# A minibinder against ribosome maturation factor RimM

A leucine on one strand of RimM, here from Acidobacteriota, sits where a helix and a strand of an 82-residue minibinder meet the target. Every structure and outcome here is computed, and none is measured.

Target sequence: MHPHHSGRGRDEAEKAPHAGNPGVVPGDSFVGVTLARILRPRGRRGEVAAEILTDFPQRLTTLREAYLWDGTNPPRRVSVRACWLHQQQAIFHFEGSESIDDAARLRGLQVQIPLAERIPLPPGRYYVTDLTGCEVWEHGASQPGPSTSTSTRKSVSGTPLLVIDTPQGELLVPLAEEICPRIDIAERRIEVALPEGLRELNRER

Starting binder: MYRRFRSLREVLEVLEELARFAFRLFRRRGLRELEVYPYKEMGGRFYLLEALVRENPDGSETVRARAREVPYNDEEVVPRFR

The predicted pose of the binder on its target:
């Protein structure tokens, strides 16, 4: 789709005002990932407080470059002088932001990186945005038995759910090895093997 | 026809049923409790949905579901449940 629509799914009259500096515009192939949203100035030297929008907050502290995006205009590339974490927020000091007035102009902007710069994930873990938009296909009739990768646990991390949009409505399906035996992000395909009774749970009463 | 969810209450009802179903399906792992976490957008807001299923000492099950509004997390990571 169009490179300047990195904020898909949101059409935001409420987004922050434009940055006011028509600076460096990324090329047509830029696809941004939002790591933080600037909330307000912090201090007197141009720093800002931002809400953290990533499962990897520590990576923010080593960020040297970012793209500030207002939701409508092309993102602006900026250097990050410093970033640290404070009380579940990130504090950024961007190059060129030296005063409270400078910081105030940044309110509401999203702090983005290129998609290619996301932290790589180990097998069995997925970015939710990569799962979104995959085609869902019925796996064969037979299922792997209990001998598939199992472990004994005293307590359990949660089971994520897929929301599958079908012509008949929304189908909620656990993202579990026995139910989603194949996930191919490169091919944009998820194969599901729906256990007996699952469809009935999702039907209108 | 599957549901088109119109309210959080409607989603949470289905989530409780699904959580109980998943708990029973995965009992072979020796679980005494299971949490289920879907992410749902409704009305321009984003919700973390949580359901906990716990087996009580007397063999009965307790199921509780809730929703908490959260910021949209563009780098949210989930595991495939084993």
């Amino acid at each position: 789709m169009h490179p300047h629509h990195s904020g898909r799914g949101r059409d935001e009259a409420e987004k922050a005002p434009h940055a006011g500096n028509p600076g460096v515009v990324p090329g047509d192939s830029f696809v941004g990932v939002t790591l933080a949203r600037i909330l307000r100035p912090r201090g007197r030297r141009g720093e800002v407080a931002a809400e953290i929008l990533t499962d990897f907050p520590q990576r923010l502290t080593t960020l040297r470059e970012a793209y500030l995006w207002d939701g409508t205009n092309p993102p602006r590339r900026v250097s990050v002088r410093a970033c640290w974490l404070h009380q579940q927020q990130a504090i950024f000091h961007f190059e060129g932001s030296e005063s409270i007035d400078d910081a105030a102009r940044l309110r509401g902007l999203q702090v983005q990186i290129p998609l290619a710069e996301r932290i790589p994930l180990p097998p069995g873990r997925y970015y939710v945005t990569d799962l979104t938009g995959c085609e869902v296909w019925e796996h064969g009739a037979s299922q792997p038995g209990p001998s598939t990768s199992t472990s004994t646990r005293k307590s359990v991390s949660g089971t994520p759910l897929l929301v599958i949009d079908t012509p008949q409505g929304e189908l909620l399906v656990p993202l579990a090895e026995e139910i989603c035996p194949r996930i191919d992000i490169a091919e944009r395909r998820i194969e599901v093997a729906l256990p007996e009774g699952l469809r009935e749970l999702n039907r209108e009463r | 026809m599957y549901r088109r969810f119109r309210s959080l209450r409607e989603v949470l009802e289905v989530l409780e049923e699904l959580a109980r179903f998943a708990f029973r399906l995965f009992r072979r792992r020796g679980l005494r409790e299971l949490e289920v976490y879907p992410y749902k957008e409704m009305g321009g807001r984003f919700y973390l949905l949580e359901a906990l299923v716990r087996e009580n000492p007397d063999g009965s099950e307790t199921v509780r579901a809730r929703a908490r509004e959260v910021p949209y997390n563009d780098e949210e990571v989930v595991p495939r449940f084993r």

That leucine is target Leu161. The binder's first helix covers it along with target Leu172 and Leu201, while its first strand pairs with the backbone of target Thr159. The binder's N-terminal loop follows target Gln168 to Glu170, and its C-terminal tail runs from target Leu53 past Tyr127 to Glu177. Each variant is compared with the working design, the best so far.

## The first strand and the two ends

Variant 1 changes binder Tyr39 to Leu and Glu76 to Arg. Tyr39, on the first strand, only grazes target Val163, while Glu76, in the tail, rests on target Val128 and pairs with its backbone. The calculation disfavors the variant. Leu39 gains a backbone hydrogen bond to target Ser151, and Arg76 keeps the old contacts but lies close to target Arg153. Repulsion between the arginines is a plausible cost, though neither edit is tested alone.

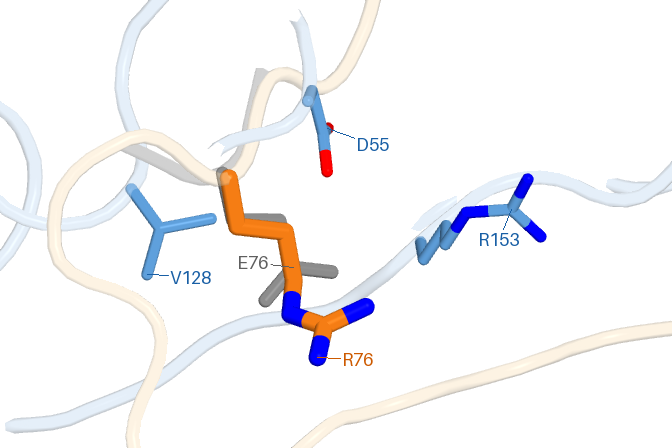
Binder Glu76 to Arg, with the old side chain gray, the new one orange, and target Asp55, Val128 and Arg153 blue. Dashes in these pictures mark polar contacts in a single prediction; the discussion ignores those that don't recur across predictions.

Variant 2 changes binder Arg3 to Lys and Pro38 to Lys. Arg3 makes backbone hydrogen bonds with target Glu170 and Asn202 and sits near the like charge of Arg205. Pro38, on the first strand, touches target Leu161. This pair is favored by the calculation and enters the working design. Lys3 keeps both bonds without the close like charge, and Lys38 reaches target Ser151, Val163 and Leu172 as well as Leu161. Binder Tyr37 gains contact with target Thr152 and Arg153, though binder Lys40 loses its salt bridge to target Glu170. Less repulsion may help, as may removing a proline, which restricts a strand's backbone.

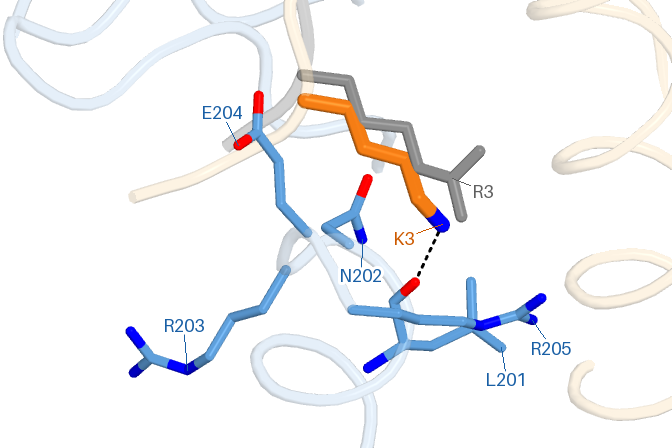
Binder Arg3 to Lys beside target Leu201 through Arg205.

## The helix and its neighboring strands

Variant 3 changes binder Glu17 to Tyr and Leu48 to Gln. From the helix, Glu17 leans on target Leu201 and forms a salt bridge with Arg205. Leu48, on the second strand, brushes target Thr152 and Arg153. The result is disfavored. Tyr17 still meets target Leu201 but cannot form the salt bridge, and Gln48 only skims target Lys154. Binder Met1 and Tyr2 also lose backbone bonds, so the charge pair may help steady this end of the site.

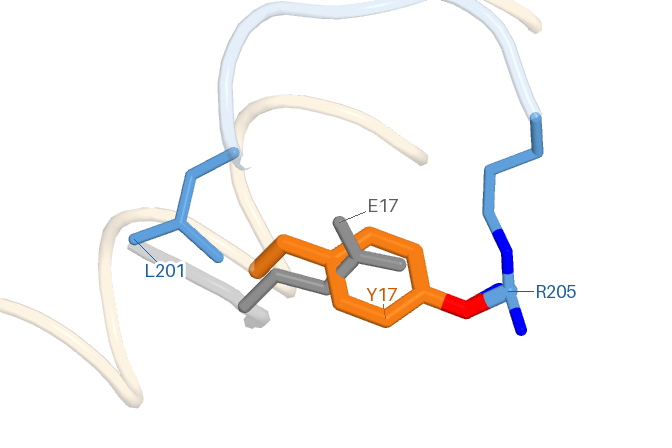
Binder Glu17 to Tyr with target Leu201 and Arg205.

Variant 4 changes the same Glu17 to Asp, along with binder Glu35 to Tyr, where the first strand pairs with target Thr159. The calculation disfavors this too. Asp17 retains the charge but loses the salt bridge, probably because it is shorter. Tyr35 keeps the pairing and adds target Gly158, while binder Tyr37 and Tyr39 lose touch with target Thr152. Either loss could matter.

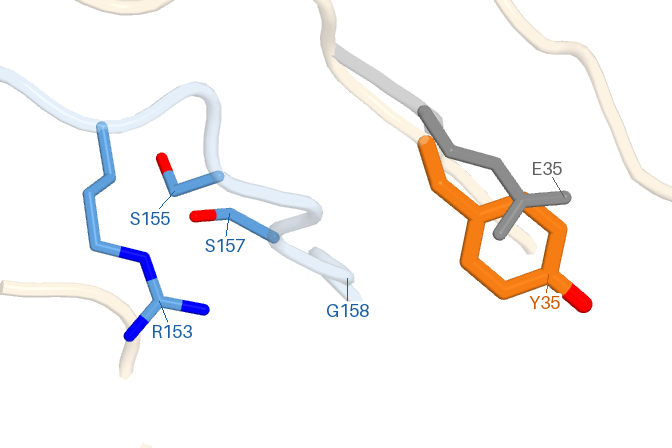
Binder Glu35 to Tyr near target Arg153, Ser157 and Gly158.

Variant 5 combines binder Phe26 to Tyr with Glu76 to Arg. Phe26, on the helix, lies against target Ala176 and Glu178, and Glu76 now touches target Arg153 as well as Val128. The combination is strongly disfavored. Tyr26 moves to target Leu161 and Pro174, and several contacts of the binder's N-terminus disappear. Arg76 gains a salt bridge with target Asp55 but again approaches Arg153. A hydroxyl that fits poorly in the old ring's place may add to the repulsion.

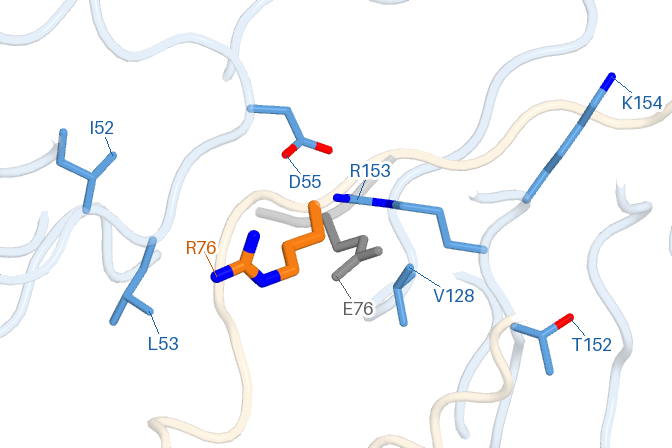
Binder Glu76 to Arg among target Asp55, Val128, Thr152 and Arg153.

## The paired strands and their flanks

Variant 6 changes binder Val36 to Thr and Val77 to Arg. Val36 rests on target Thr159 and Leu161, and Val77, on the tail's short strand, nestles among target Phe56, Leu121, Arg125 and Tyr127. The calculation disfavors it by a wide margin. The binder shifts, and Arg77 sits outside the pocket, forming a salt bridge with target Asp55. Thr36 trades its packing for a hydrogen bond to the backbone of target Thr159. Both sites probably suit nonpolar side chains, and the new polar contacts appear not to compensate.

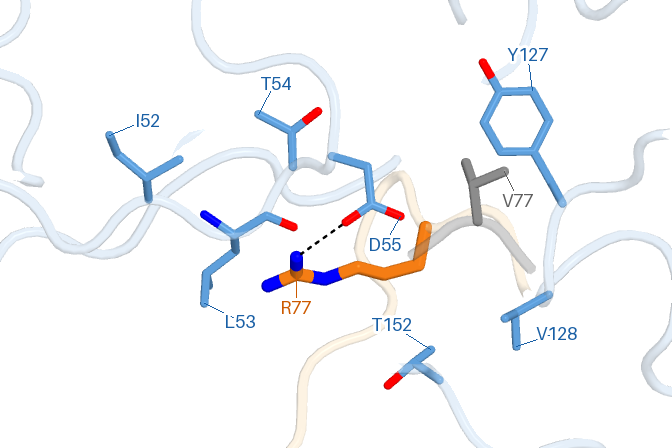
Binder Val77 to Arg with target Leu53, Asp55, Tyr127 and Val128.

Variant 7 changes binder Tyr37 to His and Arg80 to Leu. Tyr37 spans target Thr152, Arg153 and Gly158 to Pro160, with backbone bonds to Thr159 and Leu161. Arg80, in the tail, lies along target Leu175 to Glu177 and hydrogen-bonds to the backbone of Cys180 and Pro181. These edits are disfavored. His37 stays by the target loop but loses the strand pairing, while Leu80 keeps the packing without the side-chain hydrogen bonds. Either set of missing bonds could explain the result.

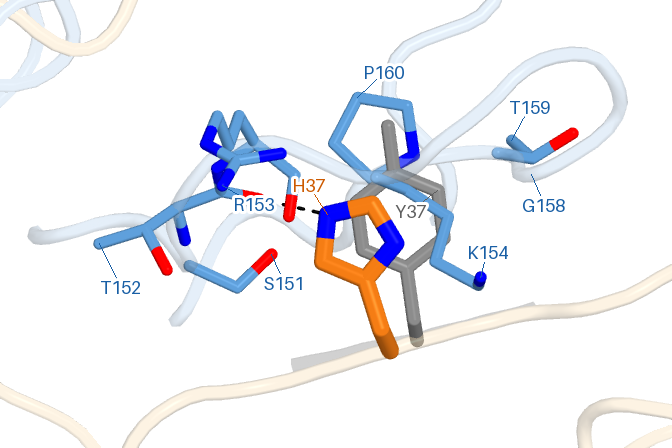
Binder Tyr37 to His beside target Thr152, Arg153, Thr159 and Pro160.

Variant 8 changes binder Phe26 to Ser and Tyr72 to Trp. Phe26 covers target Ala176 and Glu178, whereas Tyr72, in the tail, hardly reaches target Leu53 and Thr129. The variant is heavily disfavored by the calculation. Ser26 has no lasting contact, and Trp72 remains as marginal as the tyrosine. Loss of the phenyl ring is the likelier cause, although the edits are not separated.

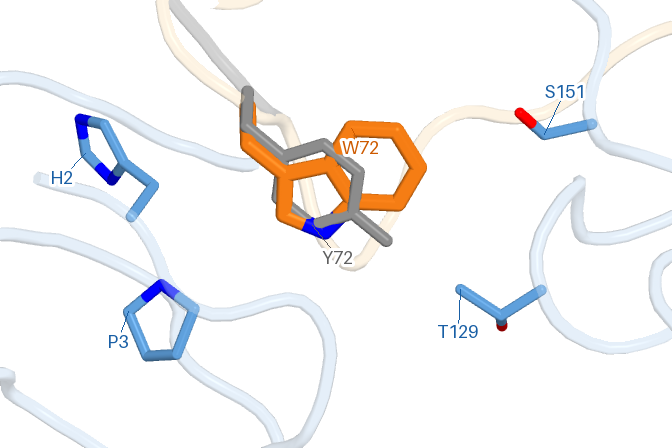
Binder Tyr72 to Trp near target His2, Pro3, Thr129 and Ser151.

## The terminal loops and the central strand

Variant 9 changes binder Lys3 to Asn and Phe81 to Met. Lys3 lies along target Asn202 to Glu204 and pairs with Glu170. Phe81 touches target Thr159 and Ala176 and makes backbone bonds with Leu175 and Glu177. The calculation disfavors the pair. Met81 preserves those contacts, but Asn3 comes away, and binder Met1 and Tyr2 lose backbone bonds. A long side chain at position 3 may help hold the loop in place.

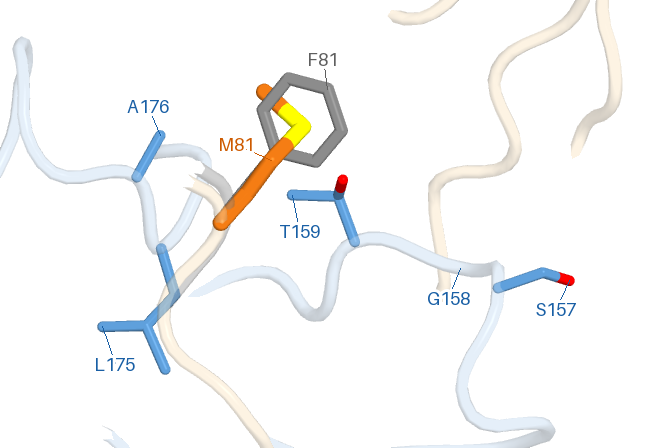
Binder Phe81 to Met with target Thr159, Leu175 and Ala176.

Variant 10 changes binder Tyr37 to Gln and Val77 to Ile, replacing the ring between target Arg153 and Pro160 and the valine beside target Phe56 and Tyr127. It is strongly disfavored. The binder has no reliable predicted placement, so contacts cannot explain why. Both the lost ring and crowding by the larger isoleucine are possibilities.

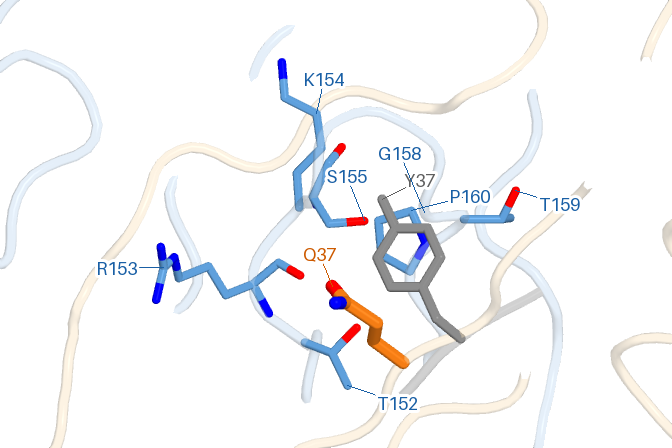
Binder Tyr37 to Gln with target Thr152, Arg153, Gly158 and Pro160.

Variant 11 changes binder Tyr2 to Arg and Asn73 to Ser. Tyr2 lies among target Gln168, Gly169, Leu171, Arg199, Asn202 and Arg203. Asn73, in the tail, touches target Leu53 and Thr54 and hydrogen-bonds to Asp55. The edits are disfavored by the calculation. Arg2 finds no stable partner, and its neighbors lose their backbone bonds to the target. Ser73 bonds to the backbone of target Leu53 instead of to Asp55. A site lined by a leucine and arginines plausibly suits an aromatic ring better than another positive charge.

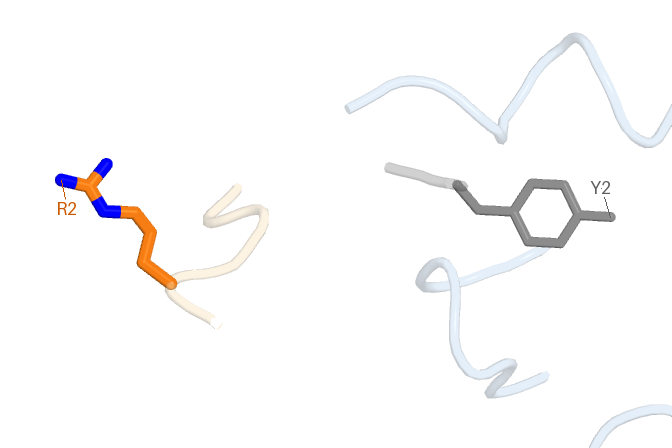
Binder Tyr2 to Arg, with the old binder laid onto the new pose and no target residue near enough to draw.

Variant 12 changes binder Lys38 to Val and Tyr39 to Leu. Lys38 contacts target Ser151, Leu161, Val163 and Leu172, and Tyr39 now lies along target Ser151 to Arg153. The calculation favors the variant, and both edits join the working design. Val38 touches only target Leu161 and Leu39 only target Thr152, but binder Lys40 regains its salt bridge with target Glu170. Valine's preference for strands, or removal of a positive charge near Lys40, may outweigh the reduced packing. Leu39 also appears in the disfavored variant 1, which casts further suspicion on Arg76 there, although the backgrounds differ.

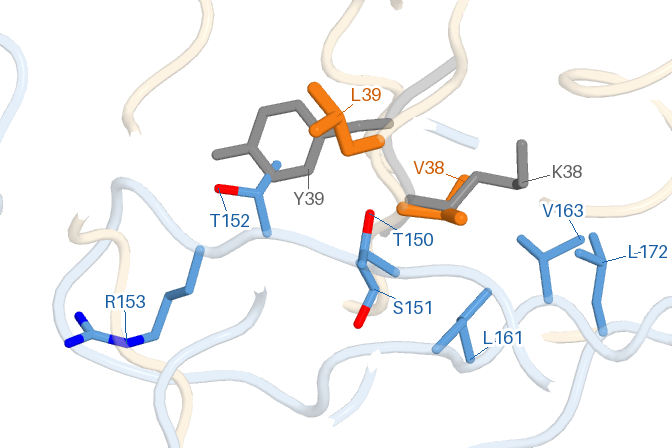
Binder Lys38 to Val and Tyr39 to Leu with target Ser151, Thr152, Leu161, Val163 and Leu172.

## The tail and the rim

Variant 13 changes binder Tyr2 to Arg and Glu75 to Trp. Tyr2 occupies its usual site, with a hydrogen bond to target Arg199. Glu75 fits against target Val33, Leu35 and Tyr127 and hydrogen-bonds with Thr54 and the backbone of Asp55. This variant is disfavored. The binder changes position, Arg2 makes only glancing contact, and Trp75 ends up at target Val128 and Arg153. The indole may be too bulky for the glutamate's place, but the loss of Tyr2 could suffice.

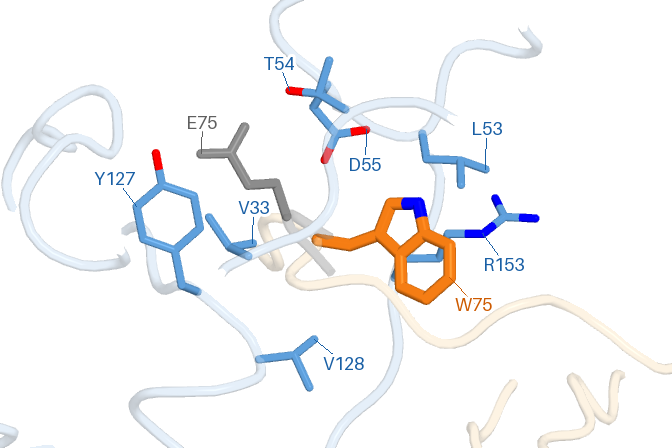
Binder Glu75 to Trp among target Val33, Thr54, Tyr127, Val128 and Arg153.

Variant 14 changes binder Leu48 to Tyr and Pro71 to Asp. Leu48 now rests on target Lys154, and Pro71, in the loop leading into the tail, on target Leu53. The calculation is about indifferent, so the working design stays. Tyr48 meets target Thr152 and Arg153, while Asp71 sits near the like charge of target Glu51. A gain and a cost may cancel, or both positions may matter little.

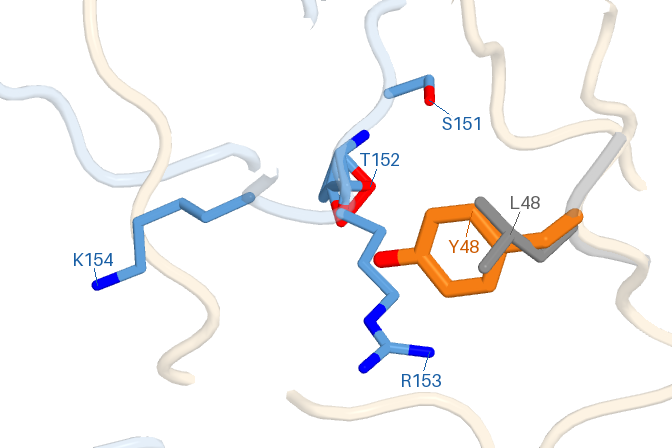
Binder Leu48 to Tyr beside target Ser151 through Lys154.

Variant 15 changes binder Glu76 to Lys and Val78 to Glu. Glu76 pairs with target Val128 and hydrogen-bonds to Thr152 and the backbone of Arg153. Val78 pairs with target Tyr126 and sits against Val128, Thr152, Arg153 and Pro160. The calculation disfavors the changes. Lys76 has only a salt bridge to target Asp55, Glu78 scarcely meets the target, and both backbone pairings are gone. Reversing one charge and placing another on a partly nonpolar surface probably unseats the strand.

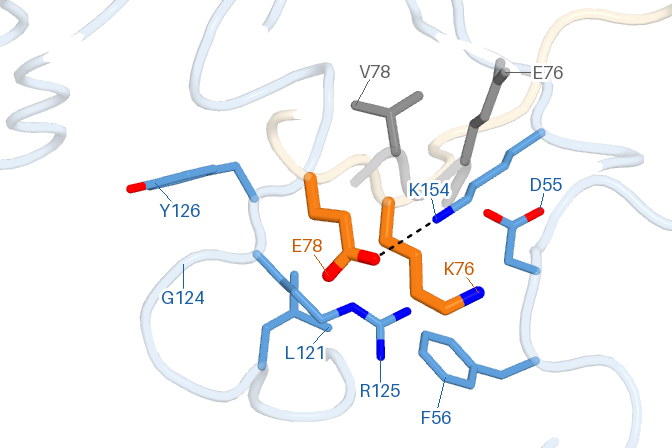
Binder Val78 to Glu and Glu76 to Lys, with the old binder laid onto the new pose, near target Asp55, Arg125, Tyr126 and Lys154.

Variant 16 changes binder Arg28 to His and Phe46 to Tyr. Arg28, on the helix, forms a salt bridge with target Glu178, and Phe46, on the second strand, touches target His2. The variant comes out roughly level and is not kept. His28 hydrogen-bonds to the same glutamate, and Tyr46 has no steady contact. The hydrogen bond may stand in for the salt bridge, and the lost contact seems to count for little.

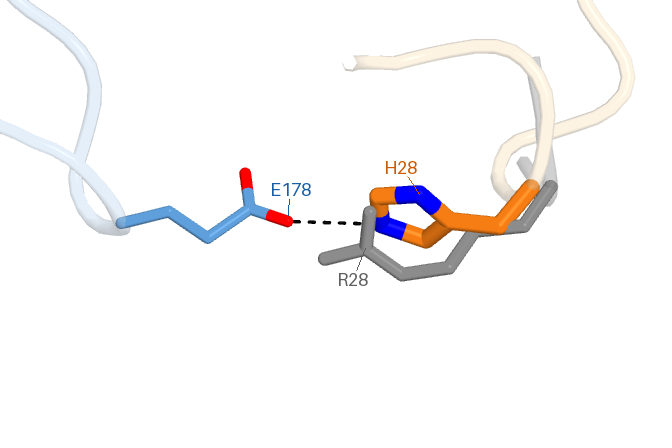
Binder Arg28 to His with target Glu178.

## The whole interface

The best design is variant 12, which differs from the start by Arg3 to Lys, Pro38 to Val and Tyr39 to Leu. The calculation strongly favors it over the starting binder and predicts its interface with confidence.

Final binder: MYKRFRSLREVLEVLEELARFAFRLFRRRGLRELEVYVLKEMGGRFYLLEALVRENPDGSETVRARAREVPYNDEEVVPRFR

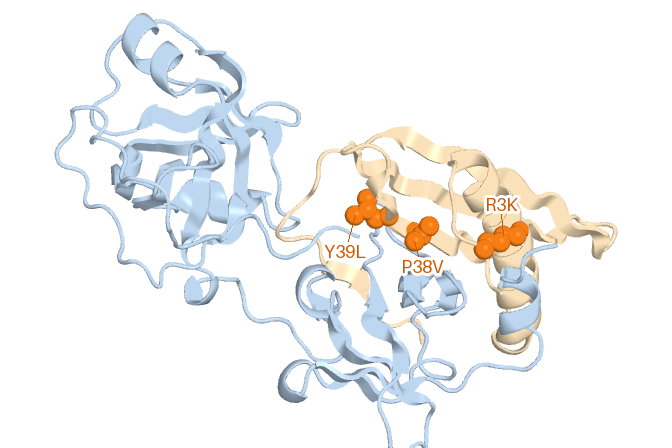
The final complex, with the target pale blue, the binder pale orange, and side chains that differ from the start as orange spheres.

The predictions favor a binder that pairs its backbone with RimM through the N-terminal loop, first strand and tail, while helix residues Leu18, Phe21 and Leu25 cover nonpolar surface. Because the edits come in pairs, the preferences at single positions are inferences. On the binder, they point to aromatic rings at Tyr2, Phe26 and Tyr37, a long side chain such as lysine at position 3, and compact nonpolar residues at 36, 38, 77 and 78, with leucine accepted at 39. They also support keeping the hydrogen-bonding side chains of Asn73, Glu75, Glu76 and Arg80. Glu17 fares better than its replacements, though its salt bridge is absent from the final model, and positions 28, 46, 48 and 71 look more tolerant.

The predictions argue against positive charge at binder positions 2 and 76, near target arginines, against polar or charged replacements for the valines at 36, 77 and 78, and against removing or hydroxylating the ring at 26. Variants that gain a salt bridge to target Asp55 while losing packing or backbone pairing are consistently disfavored.